# Designing a nanobody against the anti-adapter protein IraM

Target, IraM from the Tenebrionibacter/Tenebrionicola group: MIWLVHSTLVCPYTGTAFSSIQSLKNLRLVIWYNPNPLLRSGDIMHSCKNGFVINREYHPFSVYKINPYSKEWWQVLQSKLACPCNSDPNKESCTFSGKCYCSVCPYGLRKSPVH

Starting nanobody, numbered sequentially along the chain: QVQLVESGGGLVQAGDSLRLSCAASGLTSSIIAMGWFRQAPGREREFVASIFVTGNTAYGTDSVKGRFAISRDNAKNTMYLQMNSLKPEDTAVYYCAAHVEIDGTAIYRYWGQGTQVTVSS

All structures and outcomes here are computed predictions, untested by experiment.

## Round 1: F52D/Y108Q

Does F52D/Y108Q strengthen, weaken or preserve binding?

Prediction: It greatly weakens binding, by this estimate. In the starting design, our first reference, binder Phe52 in CDR2 rests against target Leu4, Ser23 and Leu24, while binder Tyr108 in CDR3 hydrogen-bonds to target Arg56. The variant cannot be placed reliably. Aspartate probably suits the leucine patch poorly, though neither replacement is tested alone.

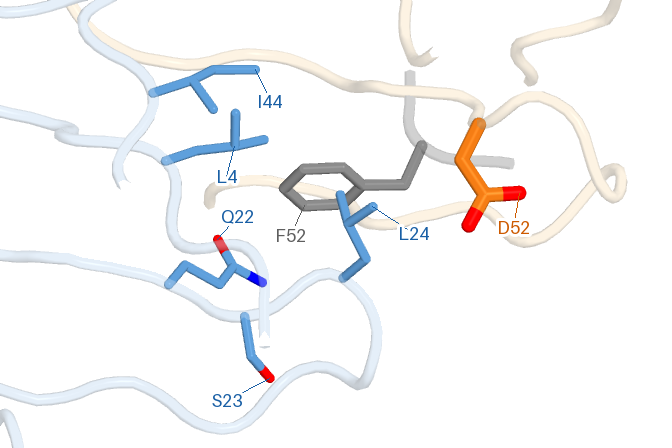
F52D near target Leu4, Ser23 and Leu24, with the old side chain gray, the new one orange and target residues blue. These views use one predicted model apiece and draw its polar contacts as dashes; only those that persist from model to model count as bonds in the text.

## Round 2: E101N/I107T

Would E101N/I107T make the complex more or less stable?

Prediction: Much less stable, with no dependable pose. In CDR3, Glu101 only grazes the target, but Ile107 lies against target Ile44, Met45 and His46 and pairs its backbone with target Asn55. Smaller, polar threonine may cover this strand poorly.

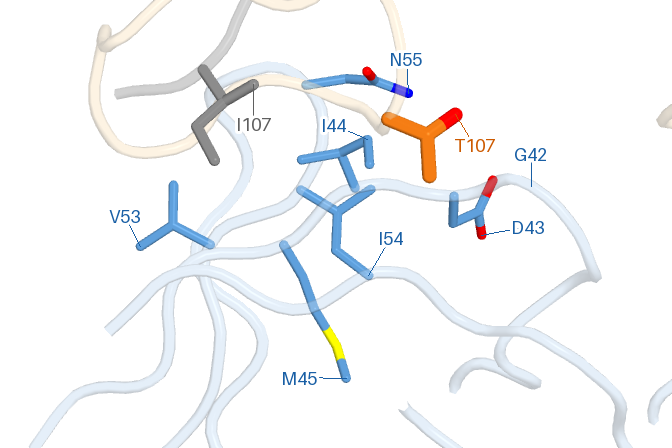
I107T laid onto the reference pose, near target Ile44, Met45 and Asn55.

## Round 3: E101L/Y108Q

Is E101L/Y108Q worth pursuing for binding?

Prediction: Yes, it is expected to bind better and becomes the reference. Binder Gln108 still leans on target Arg56 but hydrogen-bonds to target Asn55 instead. Binder Leu101 merely brushes target Ile2, so any benefit there may come from removing a charge. Elsewhere, binder Arg43 and Asn56 gain contacts with target Asn90 and Asn26, respectively.

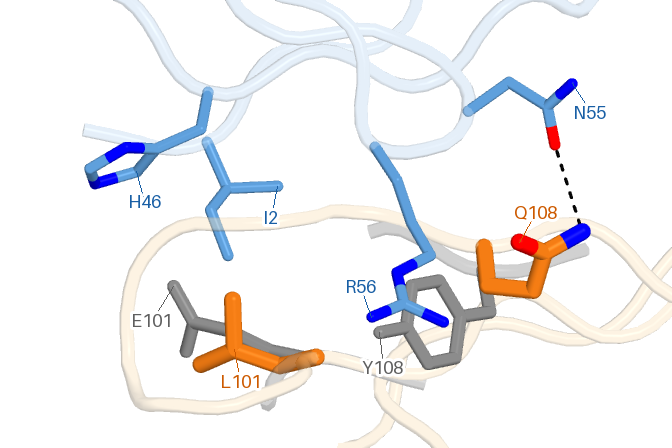
E101L/Y108Q with target Ile2, His46, Asn55 and Arg56.

## Round 4: A58L/I102D/I107G

What is the best estimate of how A58L/I102D/I107G affects binding?

Prediction: Binding weakens sharply, and no convincing complex emerges. Binder Ala58 and Ile102 make only glancing contacts, whereas binder Ile107 covers target Ile44, Met45 and His46. Glycine removes that side chain and may loosen the backbone pairing with target Asn55 and Arg56.

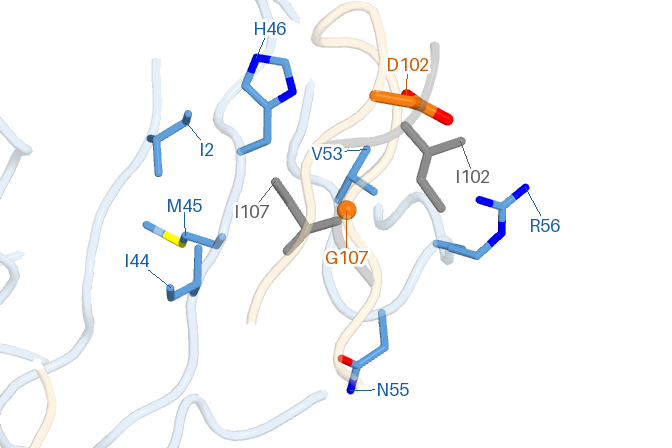
I107G and I102D with target Ile44, His46, Asn55 and Arg56.

## Round 5: T54E/T57G/T105G

With T54E/T57G/T105G, is the complex more or less stable?

Prediction: More stable, making this the reference. In CDR3, Gly105 trades threonine's packing against target His46 for a backbone hydrogen bond to it. In CDR2, Glu54 and Gly57 give up hydrogen bonds to target Leu24 and Gln22, while binder Ser50 and Tyr59 settle against target Leu4 and His6. Removing three branched threonines may let the loops seat better, despite lost contacts at binder Phe47 and Asn56.

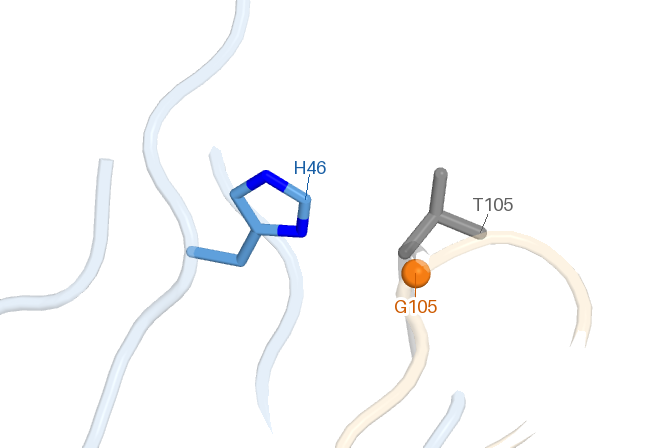
T105G beside target His46.

## Round 6: S50Y/Y59A

Does S50Y/Y59A merit pursuing for binding?

Prediction: No, modelled binding is far worse, and the pose is uncertain. In the reference, binder Ser50 touches target Leu4, and binder Tyr59 meets target His6 and hydrogen-bonds to target Ser7. Tyrosine may crowd the first site, while alanine cannot replace the ring or hydroxyl at the second.

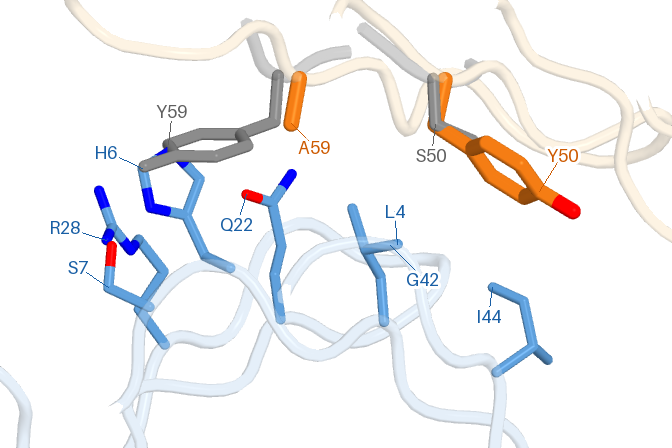
S50Y/Y59A with target Leu4, His6 and Ser7.

## Round 7: Y59I/R109F

Is Y59I/R109F likely to strengthen, weaken or preserve binding?

Prediction: It weakens binding severely, leaving no trustworthy pose. Isoleucine lacks the hydroxyl that binder Tyr59 offers target Ser7, and phenylalanine cannot keep the salt bridge between CDR3 Arg109 and target Asp43. Either loss could matter.

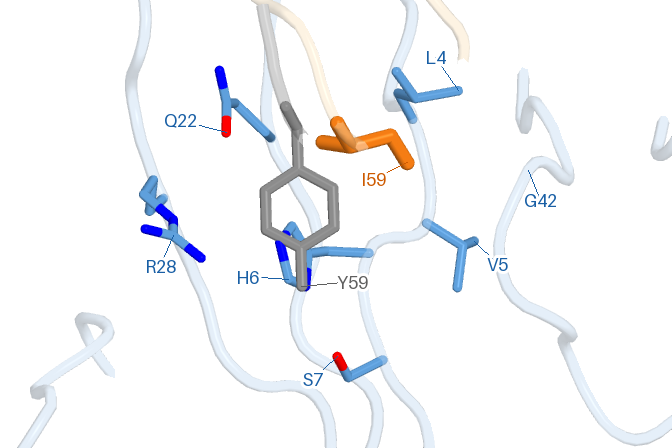
Y59I near target Leu4, His6 and Ser7.

## Round 8: F52K/R109Y

If F52K/R109Y goes into the binder, is the complex more or less stable?

Prediction: Far less stable, with no reliable placement. Lysine brings a charge to where binder Phe52 covers target Leu4 and Leu24, while tyrosine removes the charge facing target Asp43. Both look like chemical mismatches.

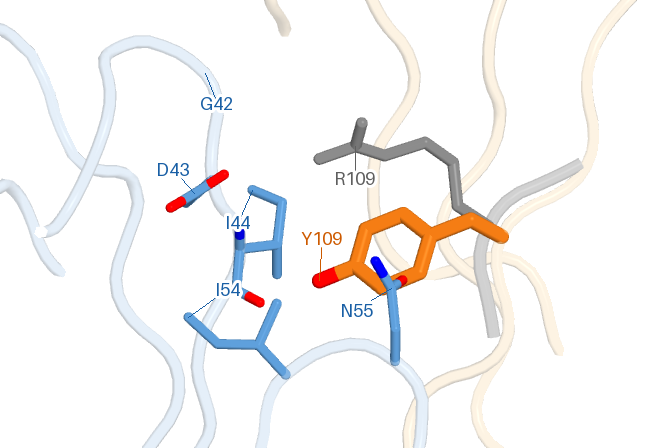
R109Y laid onto the reference pose, near target Asp43 and Ile44.

## Round 9: A33P/G57L

Is the A33P/G57L variant worth taking further?

Prediction: No, it is expected to bind much worse, and its pose is unresolved. Ala33 in CDR1 sits against target Ile44, while binder Gly57 skims target Gln22 and Asn26. Proline could distort the backbone and leucine could restrict CDR2, but the contacts do not settle the cause.

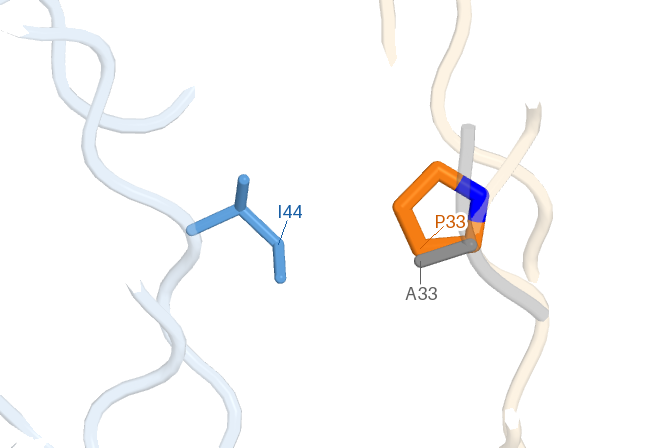
A33P beside target Ile44.

## Round 10: I32M/A33M

Does I32M/A33M strengthen, weaken or preserve binding?

Prediction: It weakens binding greatly, by this estimate, and no credible pose remains. Binder Ile32 and Ala33 meet target Ile2 and Ile44, respectively. Methionine keeps their nonpolar character, so the difficulty may be fitting two long side chains.

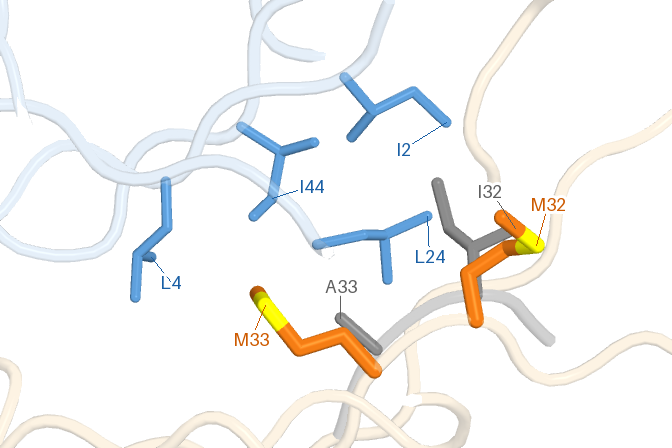
I32M/A33M with target Ile2 and Ile44.

## Round 11: Y59S/I107W

Would Y59S/I107W leave the complex more or less stable?

Prediction: Much less stable, without a clear binding orientation. Serine removes the binder ring that lies against target His6. Tryptophan is hydrophobic, but probably too bulky for the place binder Ile107 occupies along target Ile44, Met45 and His46.

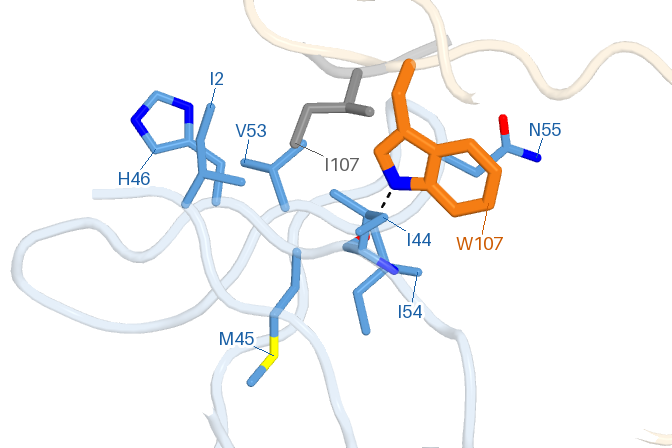
I107W near target Ile44, Met45 and His46.

## Round 12: G57K/H99M

Is G57K/H99M worth pursuing for binding?

Prediction: No, computed binding is far worse. Binder Lys57 reaches target Asn26, and Met99 in CDR3 touches target Ile44 as histidine does. Binder Tyr59 gains contacts, but binder Phe37 and Phe52 lose touch with target Gly42 and Ser23, respectively. These mixed changes do not explain so large a drop.

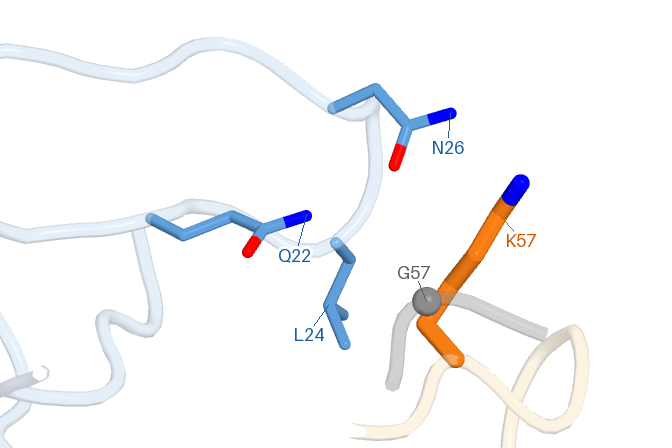
G57K with target Gln22, Leu24 and Asn26.

## Round 13: I102V/G105A

What is the estimated effect of I102V/G105A on binding?

Prediction: Binding is roughly preserved, and the reference stays. The shorter binder Val102 retains little of isoleucine's contact with target Arg56, while binder Ala105 keeps the hydrogen bond to target His46. That bond uses the backbone, which may explain why an added methyl is tolerated.

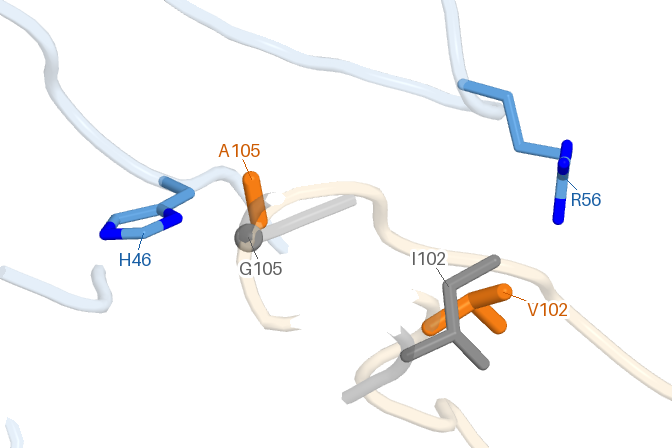
I102V/G105A with target His46 and Arg56.

## Round 14: S50N/G57R/I107L

Does S50N/G57R/I107L make the complex more or less stable?

Prediction: About equally stable, so the reference is kept. Binder Leu107 preserves isoleucine's packing and backbone bonds and also reaches target Ile2, suggesting that a similar aliphatic side chain fits. Binder Asn50 still meets target Leu4, and binder Arg57 hydrogen-bonds to the backbone of target Leu24. Lost contacts with target Ile44 and Ser23, from binder Ala33 and Phe52, may offset the gains.

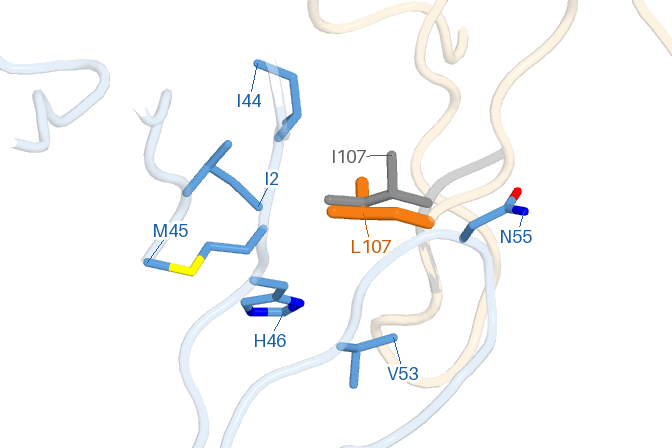
I107L with target Ile2, Ile44, Met45 and His46.

## Round 15: Y59D/A106L

Does Y59D/A106L deserve pursuing for binding?

Prediction: No, it is expected to bind worse. Binder Asp59 hydrogen-bonds to target His6 and forms a salt bridge with target Arg28, but loses the bond to target Ser7. Leu106 in CDR3 keeps alanine's contact with target Arg56 and adds target Val53. The new contacts may not repay the loss of tyrosine's ring.

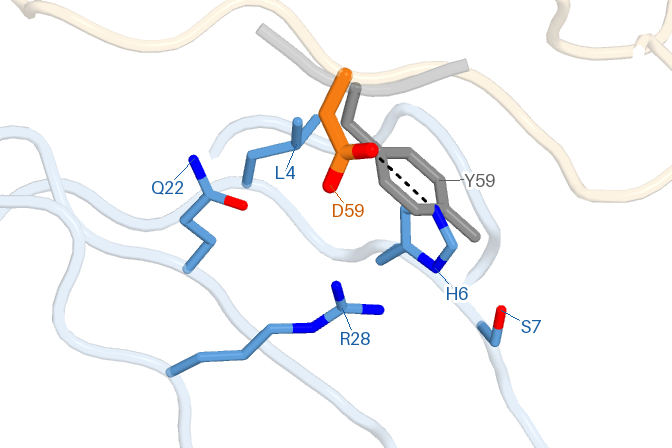
Y59D with target His6, Ser7 and Arg28.

## Round 16: G57T/H99W

Would G57T/H99W strengthen, weaken or preserve binding?

Prediction: It weakens binding sharply, with no dependable pose. Threonine returns the binder's lightly engaged position 57 to its starting residue. The likelier culprit is therefore tryptophan, which may overfill the space where binder His99 meets target Ile44.

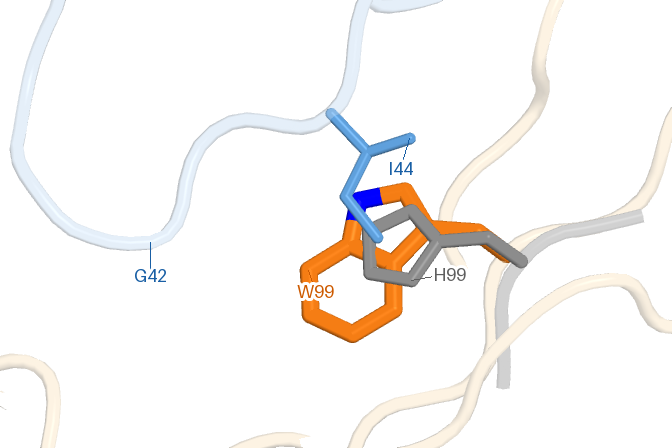
H99W near target Gly42 and Ile44.

## Round 17: I32V/I102L

With I32V/I102L, is the complex more or less stable?

Prediction: More stable, and this becomes the reference. Binder Val32 eases away from target Ile2, while binder Leu102 stays against target Arg56. Binder Phe52 now also reaches target Ile2, Trp3 and Gln22, although binder Ile107 loses target Met45. The smaller valine may let the phenyl ring settle in, but either replacement could be responsible.

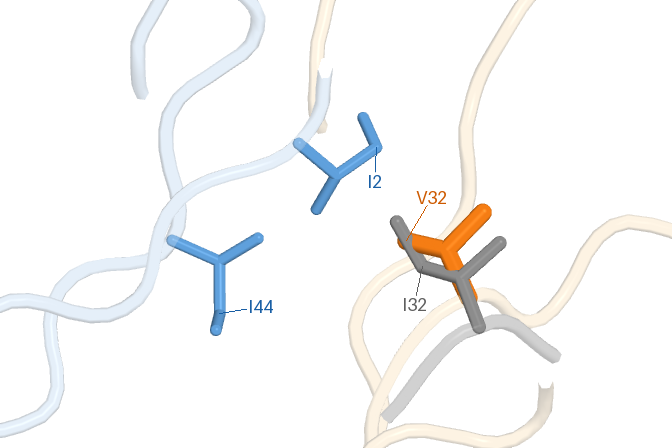
I32V with target Ile2 and Ile44.

## The design with I32V/T54E/T57G/E101L/I102L/T105G/Y108Q

The best design overall carries the replacements from rounds 3, 5 and 17. It is predicted to bind far better than the start, with moderate confidence in its interface.

Final sequence: QVQLVESGGGLVQAGDSLRLSCAASGLTSSIVAMGWFRQAPGREREFVASIFVEGNGAYGTDSVKGRFAISRDNAKNTMYLQMNSLKPEDTAVYYCAAHVLLDGGAIQRYWGQGTQVTVSS

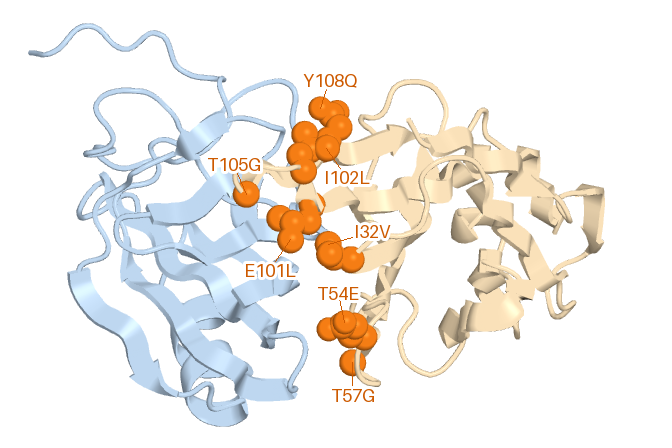
The final complex, with the target pale blue, the binder pale orange and side chains that differ from the start as orange spheres.

## What IraM wants from a binder

The predictions favor two hydrophobic anchors on the binder: aromatic Phe52 over target Leu4 and Leu24, and isoleucine or leucine at 107 against target Ile44 and His46, its backbone paired with target Asn55 and Arg56. They also favor keeping binder Tyr59 beside target His6 and a positive Arg109 opposite target Asp43.

Around these, the preferred binder has compact Val32, Ala33 and Ser50, His99 against target Ile44, and glycine or alanine at 105 for the backbone bond to target His46. Its Leu102 and Gln108 gather around target Arg56.

The predictions argue against a charge at binder position 52, a tiny, polar or oversized residue at 107, added bulk at 33 or 99, and losing the ring at 59 or the charge at 109. Because every round combines replacements, these single-position preferences remain inferences.